# Mutating a minibinder against the DsbD N-terminal domain

The target is a bacterial thiol:disulfide interchange protein DsbD N-terminal domain-containing protein.

Target sequence: MKKTLFLIFYLLCGGYTKADQDISFMYLQDNEIKPADEVFVMSYSEDGDVLKVNWSIEDGYYLYFDSILIKENQKIVDFDVTDGMIIDHEDEFFGETKIIRNILEISSIEEIETNLIEIAYQGCSDRGFCYPVQNKNIR

Starting binder: MSERERLMQQLRETYEQYREAMRQLMEKMQAVMAERAASREEREEKRKKMRRLQKQMLNEHLLFVALSLQIFEKMRKL

Co-folded model of the target and the binder:
Amino acid sequence: MKKTLFLIFYLLCGGYTKADQDISFMYLQDNEIKPADEVFVMSYSEDGDVLKVNWSIEDGYYLYFDSILIKENQKIVDFDVTDGMIIDHEDEFFGETKIIRNILEISSIEEIETNLIEIAYQGCSDRGFCYPVQNKNIR
Amino acid sequence: MSERERLMQQLRETYEQYREAMRQLMEKMQAVMAERAASREEREEKRKKMRRLQKQMLNEHLLFVALSLQIFEKMRKL
């Protein structure tokens, strides 16, 4: 609690430009923000021993491709992209990066053997804000 | 579970996500501050990384405030 109040004070006083602060604050206050689970709808299925993960991404939102992880027992599992279009992007949060809009499907390269699977992803709104990293436990 | 209890749970989850996100960003800022930057290009890249992290921290703060206010407004209407 006290650390949170200190961070808020620090951010307001400590180095943000007036223009950045004004734009972000106005956007967030004037419009309802949907929960991340409403705009990034994740589902999964198994095709044999291979895990497939799908996202339906609401118009006006996007995912960072490099934020997408599959973890089995806290170890990263490699995957292939089986559907979706990866687009070059640049923003003030991560610089040059790659994003996905509309849909994404990935498929694990390795067989999934355990019940301890976590999916991570992060996305943003075209309105100029980003959600925290989402972590979903499956299986 | 009552609607009030559901909204209180949403508020708690919002705060927990905010706290964890800020913790991770502070760790990243500490790591970037510790990077050696001998060349002009390296110093500029370090400054860019810091600016991006500062933007991410501002985003997390404003998102937390906005979501909290939305939840409070829903509680007020109960």
């Amino acid at each position: 609690m006290k650390k949170t109040l200190f961070l808020i004070f620090y951010l307001l006083c400590g180095g943000y430009t007036k223009a950045d602060q004004d734009i972000s604050f106005m956007y967030l206050q004037d419009n309802e923000i949907k929960p991340a689970d409403e705009v990034f709808v994740m589902s999964y299925s198994e095709d044999g021993d291979v895990l497939k993960v799908n996202w339906s991404i609401e118009d006006g939102y996007y995912l960072y491709f490099d934020s997408i992880l599959i973890k089995e027992n806290q170890k990263i599992v490699d995957f292939d992209v089986t559907d979706g279009m990866i687009i070059d992007h640049e923003d003030e949060f991560f610089g040059e990066t790659k994003i996905i809009r509309n849909i994404l499907e990935i498929s694990s390269i390795e067989e999934i053997e355990t019940n301890l699977i976590e999916i991570a992803y992060q996305g943003c709104s075209d309105r100029g804000f980003c959600y925290p990293v989402q972590n979903k436990n499956i299986r | 579970m009552s609607e009030r209890e559901r909204l209180m749970q949403q508020l708690r989850e919002t705060y927990e996500q905010y706290r964890e996100a800020m913790r991770q960003l502070m760790e990243k800022m500490q790591a970037v501050m510790a990077e050696r930057a001998a060349s002009r290009e390296e110093r500029e890249e370090k400054r860019k990384k810091m600016r991006r992290l500062q933007k991410q921290m501002l985003n997390e703060h404003l998102l937390f405030v906005a979501l909290s206010l939305q939840i409070f407004e829903k509680m007020r209407k109960l």

Every structure and every effect on binding described here comes from computation, not experiment.

## Candidate 1

Problem: With glutamate in place of the binder's Gln10 and asparagine in place of Arg52, would predicted binding suffer?

Solution: Yes, it would. Arg52, on the binder's second helix, lies against target Phe93, Phe94 and Gly95. The shorter asparagine reaches only Phe93 in a shifted pose, which may explain the loss. Position 10, on the first helix, makes no lasting contact either way. The starting binder remains the working design.

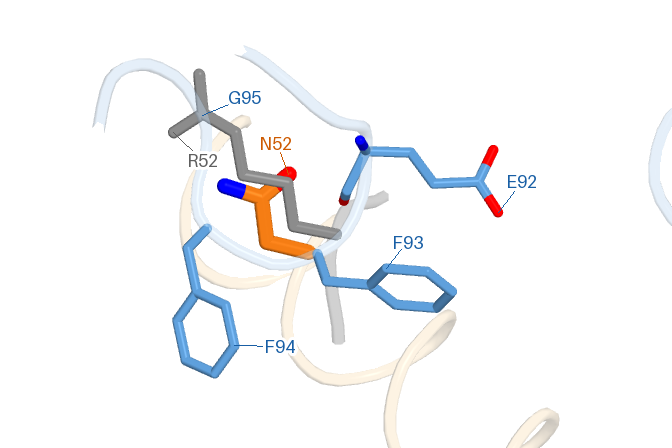
Asparagine (orange) in place of Arg52 (gray), with target Glu92, Phe93, Phe94 and Gly95 (blue). Dashes in these pictures mark polar contacts in a single prediction; the text goes by what most predictions agree on, which may be fewer bonds.

## Candidate 2

Problem: If glutamate in place of Leu58 and asparagine in place of Leu67 were the only differences from the working design, would predicted binding remain the same?

Solution: No, it would fall sharply. These second-helix leucines rest on target Tyr16 and Ile33, respectively. Polar replacements plausibly suit those surfaces poorly, but the candidate cannot be placed reliably, so its contacts are unknown.

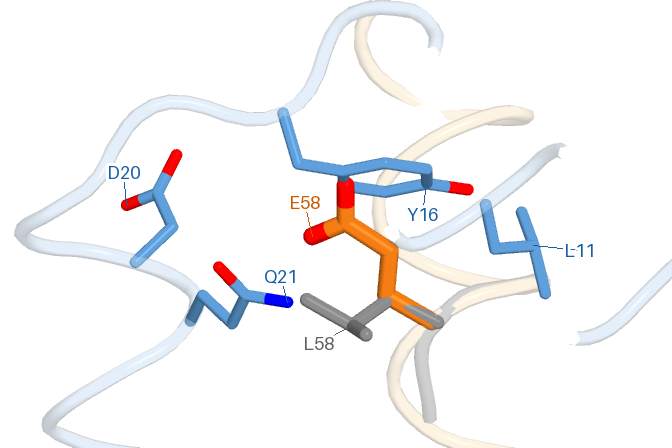
Glutamate in place of Leu58, overlaid on the earlier pose near target Leu11 and Tyr16.

## Candidate 3

Problem: Do you think glutamine in place of Arg52 and isoleucine in place of Leu63 push the binder's predicted affinity up or down?

Solution: Neither, it seems. Glutamine still covers target Phe93 and Phe94. Isoleucine, on the second helix, keeps target Phe129 while giving up Ile33 and Pro132. The surviving aromatic contacts may suffice. Neither mutation is kept.

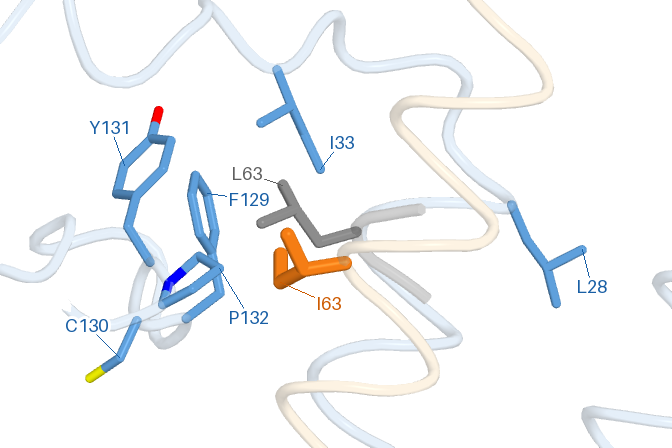
Isoleucine in place of Leu63, near target Ile33, Phe129 and Pro132.

## Candidate 4

Problem: Would alanine in place of Leu58 and aspartate in place of His61 hurt modelled binding?

Solution: Yes. The pose moves and position 58 loses target Tyr16. Aspartate, one turn along, hydrogen-bonds to that tyrosine where histidine had no stable partner, but apparently cannot make up for the lost packing.

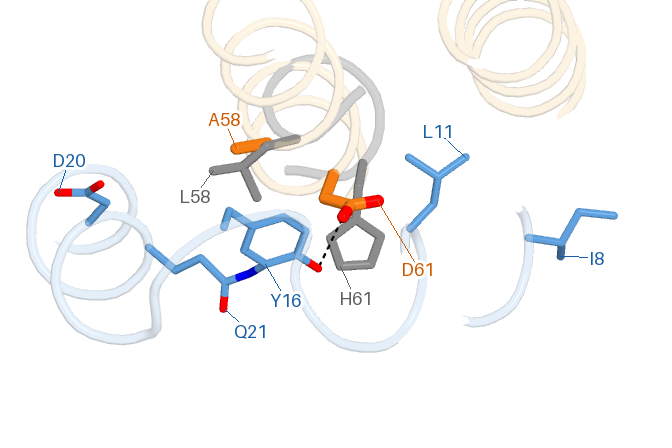
Alanine in place of Leu58 and aspartate in place of His61, near target Tyr16.

## Candidate 5

Problem: With only phenylalanine in place of Tyr18 and glutamate in place of Lys74, would computed binding stay the same?

Solution: No, it would drop steeply. Lys74, late in the second helix, grazes target Glu32. Glutamate puts like charges together, a likely source of repulsion, and the pose shifts. Position 18 stays off the interface, though an effect on the binder's fold is possible.

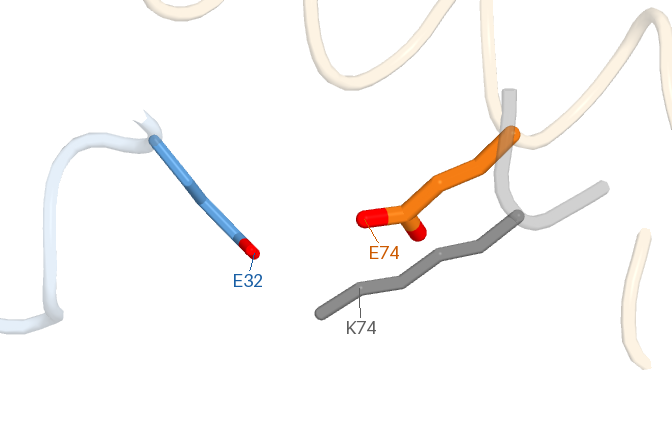
Glutamate in place of Lys74, beside target Glu32.

## Candidate 6

Problem: Which way do alanine in place of Asn59 and isoleucine in place of Leu69 move predicted affinity?

Solution: Far down. Asn59, midway along the second helix, touches target Phe93 and Cys130 and hydrogen-bonds to the Cys130 backbone. Alanine retains only Phe93, and the missing bond is a likely cause. As the binder moves, its Lys55 also leaves Phe93, and position 69 loses a faint contact with target Gln29.

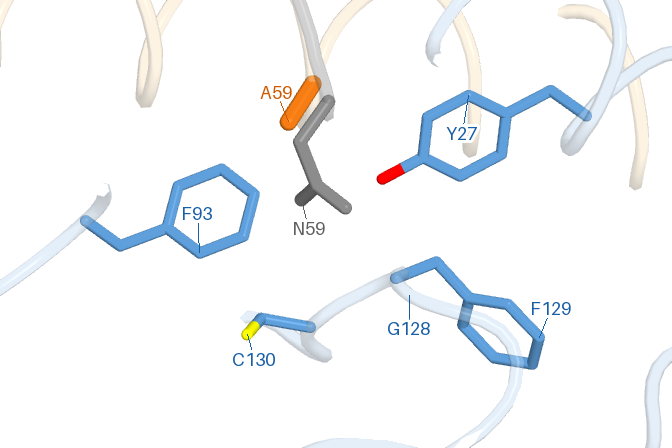
Alanine in place of Asn59, near target Phe93 and Cys130.

## Candidate 7

Problem: With glutamine in place of both Glu60 and Leu63, would predicted binding suffer?

Solution: No, it would hold steady. In a shifted pose, both glutamines hydrogen-bond to the target's Cys130 backbone, and Gln60 firms up a marginal contact with target Pro132. Position 63 trades target Ile33, Phe129 and Pro132 for Tyr27 and Tyr131. Gains and losses may cancel, and the working design is unchanged.

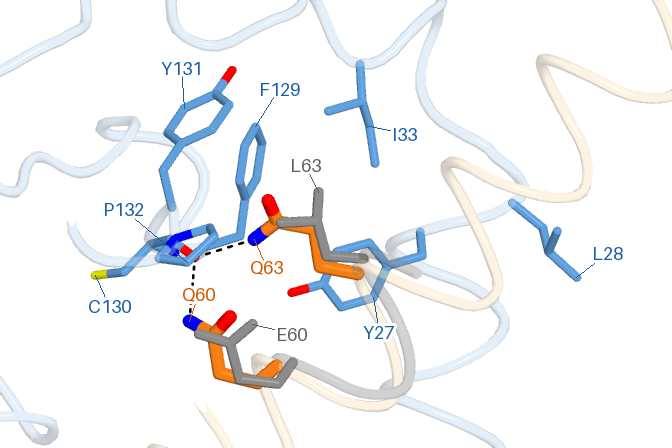
Glutamine in place of Glu60 and Leu63, near target Tyr27, Cys130, Tyr131 and Pro132.

## Candidate 8

Problem: If tyrosine in place of Leu62 and valine in place of Ala66 were the only differences, would modelled binding remain the same?

Solution: No, it would increase. The binder resettles, and these second-helix positions leave target Phe25 and Leu28. Tyrosine meets target Asn31, Ile33 and Phe129 and hydrogen-bonds to Asn31 and Arg127, while valine contacts target Tyr27, Asn31 and Ile33. The larger side chains seem to fill this surface better, though their contributions cannot be separated. This becomes the working design.

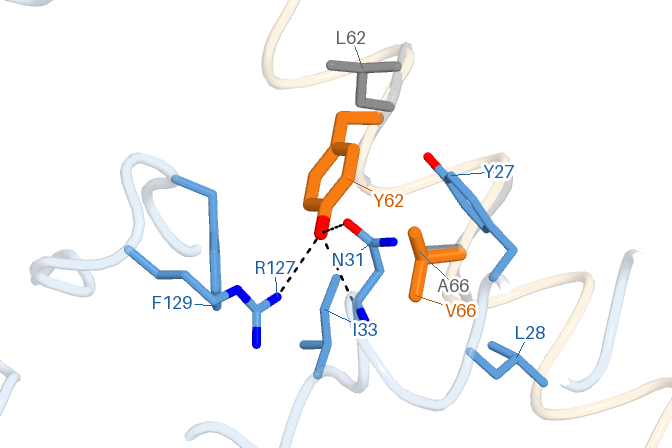
Tyrosine in place of Leu62 and valine in place of Ala66, near target Asn31, Ile33 and Phe129.

## Candidate 9

Problem: Would you expect proline in place of Met1 and glutamine in place of Glu60 to raise or lower predicted affinity?

Solution: Raise it. Position 1, at the binder's tip, stays clear of the target. Unlike glutamate, glutamine can donate a hydrogen bond, and here it bonds to the target's Cys130 backbone and rests on Pro132, which may help. With the pose adjusted, binder Gln17 bonds to target Gln134, while binder Tyr62 releases target Asn31. Both mutations join the working design.

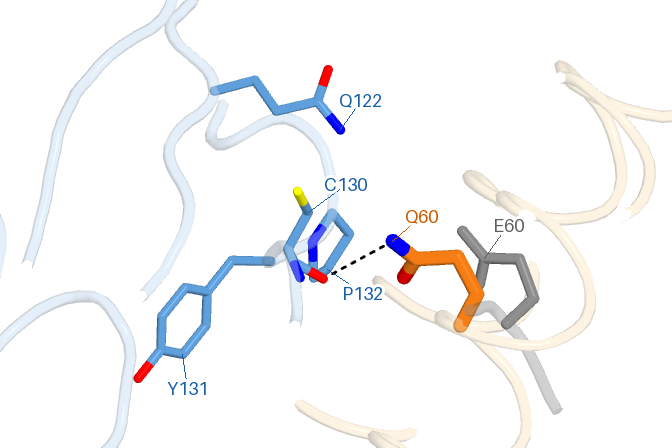
Glutamine in place of Glu60, near target Cys130 and Pro132.

## Candidate 10

Problem: With glycine in place of Ala21 and serine in place of Lys55, would computed binding suffer?

Solution: Yes, badly. Serine still touches target Glu92 and Phe93 but cannot form lysine's salt bridge to Glu92. Glycine loses a light contact with target Pro132 and may loosen the first helix. Binder Gln60 also loses its backbone bond. Either mutation could be responsible.

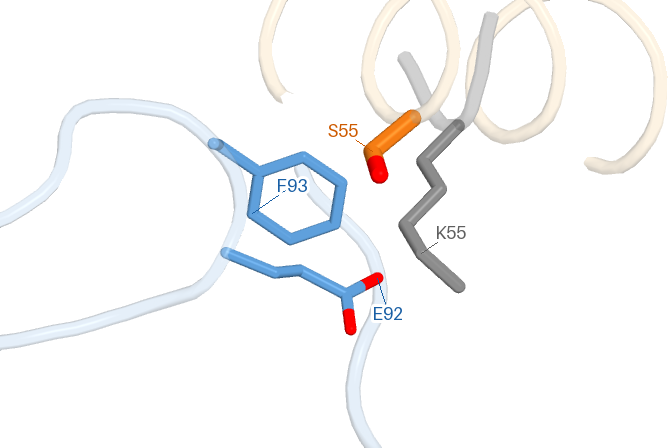
Serine in place of Lys55, beside target Glu92 and Phe93.

## Candidate 11

Problem: With just lysine in place of both Gln10 and Arg52, would predicted binding be unchanged?

Solution: No, it would decrease. In a shifted pose, Lys52 only skims the target stretch from Glu92 to Gly95, suggesting that positive charge cannot substitute for arginine's packing. Position 10 brushes target Pro35 before and after.

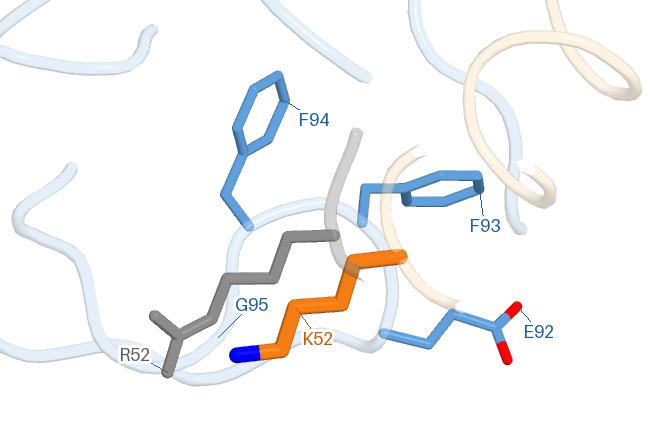
Lysine in place of Arg52, near target Phe93, Phe94 and Gly95.

## Candidate 12

Problem: Do lysine in place of Ala21 and glutamate in place of Gln70 push modelled affinity up or down?

Solution: Steeply down. No trustworthy pose emerges, so explanations are tentative. Gln70, on the second helix, contacts target Glu32 and Ile33 and bonds to the Ile33 backbone. Glutamate could repel Glu32, while lysine could crowd target Pro132.

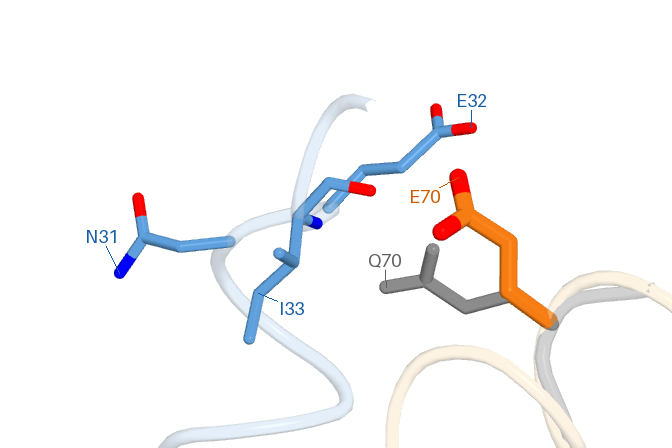
Glutamate in place of Gln70, overlaid on the earlier pose near target Glu32 and Ile33.

## Candidate 13

Problem: Would valine in place of Leu63 and phenylalanine in place of Glu73 harm predicted binding?

Solution: No, it would actually improve. Phenylalanine, late in the second helix, reaches target Leu28 where glutamate had no regular partner. Valine keeps target Phe129 but leaves Ile33 and Tyr131, and in the new pose binder Tyr62 settles against Ile33 and Phe129. Added hydrophobic packing may outweigh the loss of binder Gln60's backbone bond and Lys74's salt bridge to target Glu32. The working design takes both mutations.

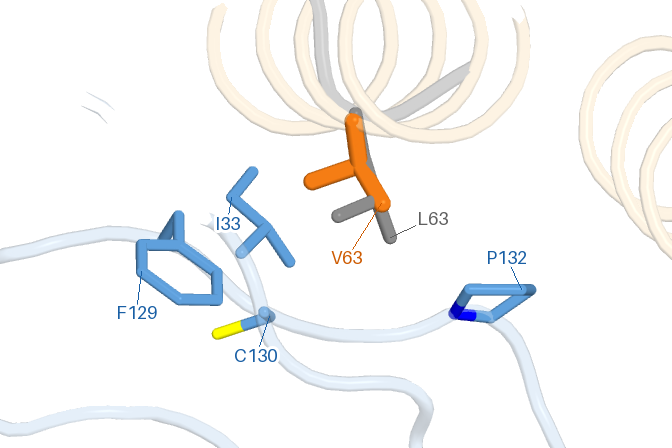
Valine in place of Leu63, near target Ile33 and Phe129.

## Candidate 14

Problem: If arginine in place of Ala21 and lysine in place of Arg52 were the only differences, would computed binding remain the same?

Solution: No, it would fall greatly, leaving no dependable pose. A bulky residue near target Pro132 and weaker packing on target Phe93 and Phe94 are both possible causes.

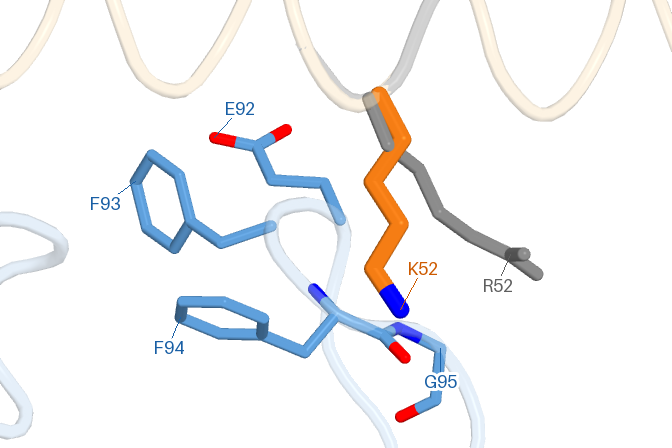
Lysine in place of Arg52, overlaid on the earlier pose near target Phe93 and Phe94.

## Candidate 15

Problem: What is your view: do arginine in place of His61 and isoleucine in place of Leu69 raise or lower predicted affinity?

Solution: Neither, apparently. Position 61 engages nothing consistently, and isoleucine preserves leucine's hydrophobic contact with target Leu28. Neither mutation is adopted.

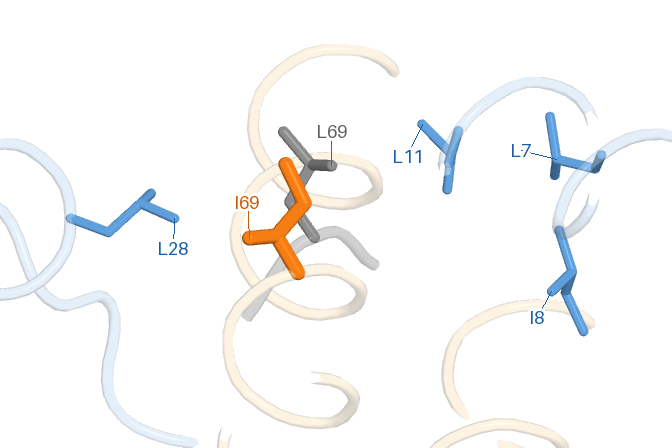
Isoleucine in place of Leu69, near target Leu28.

## Candidate 16

Problem: With alanine in place of Gln30 and leucine in place of Val65, would modelled binding suffer?

Solution: No, it would hold about level. Position 30, on the first helix, stays out of contact. The longer leucine, on the second, newly reaches target Ile8 without evident benefit. The working design stands.

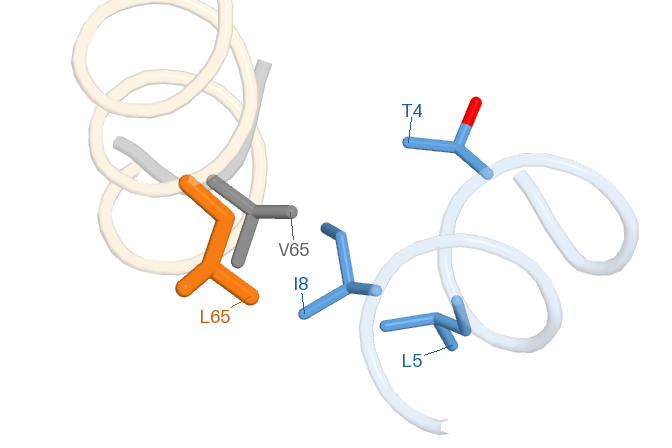
Leucine in place of Val65, near target Ile8.

## Candidate 17

Problem: With only alanine in place of Gln9 and glycine in place of Leu69, would predicted binding remain the same?

Solution: Yes, roughly. Position 9 lies off the interface. The pose shifts and binder positions 69 and 73 both leave target Leu28, while binder Gln70 regains target Ile33, perhaps compensating. The mutations are not retained.

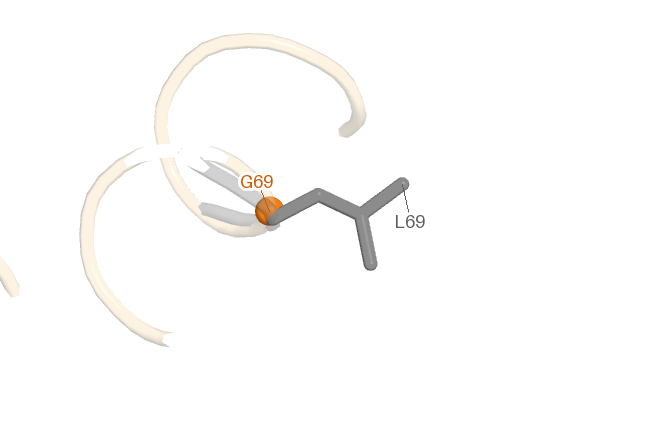
Glycine in place of Leu69, with no target residue close enough to draw.

## Candidate 18

Problem: Does glutamate in place of both Arg52 and Leu67 push computed affinity up or down?

Solution: Down. Glu52 still contacts target Phe93 and Phe94 and bonds to the Gly95 backbone, and Glu67 still meets target Ile33, so contacts alone do not explain it. Negative charge may be unwelcome against these nonpolar residues, with target Glu92 and Glu32 nearby.

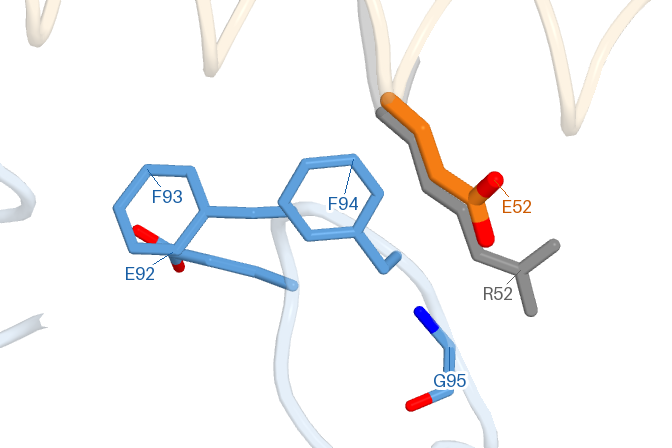
Glutamate in place of Arg52, near target Glu92, Phe93, Phe94 and Gly95.

## Candidate 19

Problem: With lysine in place of Arg52 and alanine in place of Gln56, would predicted binding suffer?

Solution: Yes, severely. Gln56, one turn from Arg52, lies against target Phe93 and Phe94 and bonds to the Phe93 backbone. Alanine merely grazes Phe93, Lys52 leaves both rings, and binder Lys55 loses its packing too. Uncovering this aromatic patch probably explains the drop.

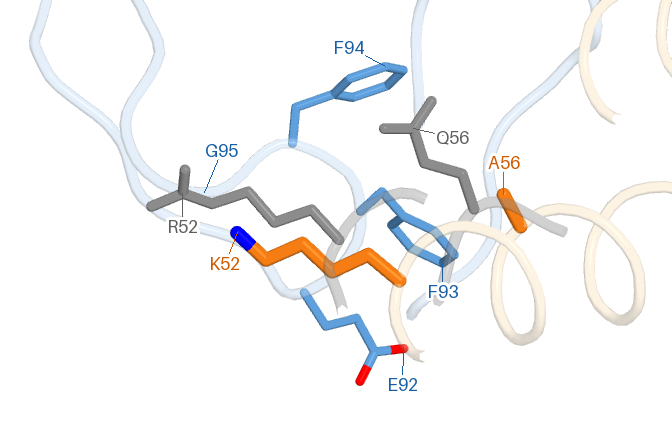
Lysine in place of Arg52 and alanine in place of Gln56, near target Phe93 and Phe94.

## What the target wants

The best design is Candidate 13, which carries Pro1, Gln60, Tyr62, Val63, Val66 and Phe73. It is predicted to bind far better than the start, with a confidently modelled interface.

Final binder: PSERERLMQQLRETYEQYREAMRQLMEKMQAVMAERAASREEREEKRKKMRRLQKQMLNQHYVFVVLSLQIFFKMRKL

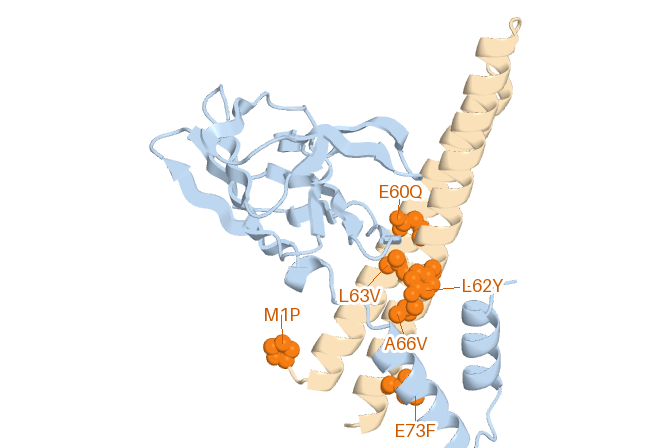
The final complex, with the target pale blue, the binder pale orange and mutated side chains as orange spheres.

The predictions favor an interface carried mainly by the binder's second helix, although mutations always come in pairs, so individual roles are inferred. At one end, long side chains, Arg52 and Gln56, cover target Phe93 and Phe94, while positive Lys55 pairs with target Glu92. In the middle, neutral amides suit the surface: Asn59 bonds to the target's Cys130 backbone and Gln60 rests on target Pro132.

Further along, the predictions favor aromatic and hydrophobic residues: binder Tyr62, Val63, Val66 and Leu67 against target Ile33 and Phe129, and Phe73 against target Leu28. Binder Gln70 adds a bond to the Ile33 backbone. Binder positions 63 and 69 appear tolerant.

The predictions disfavor candidates that put acidic residues at binder positions 52, 67, 70 or 74, use lysine or asparagine at 52, trim the side chains at 55, 56 or 59, or replace Ala21 or Leu58.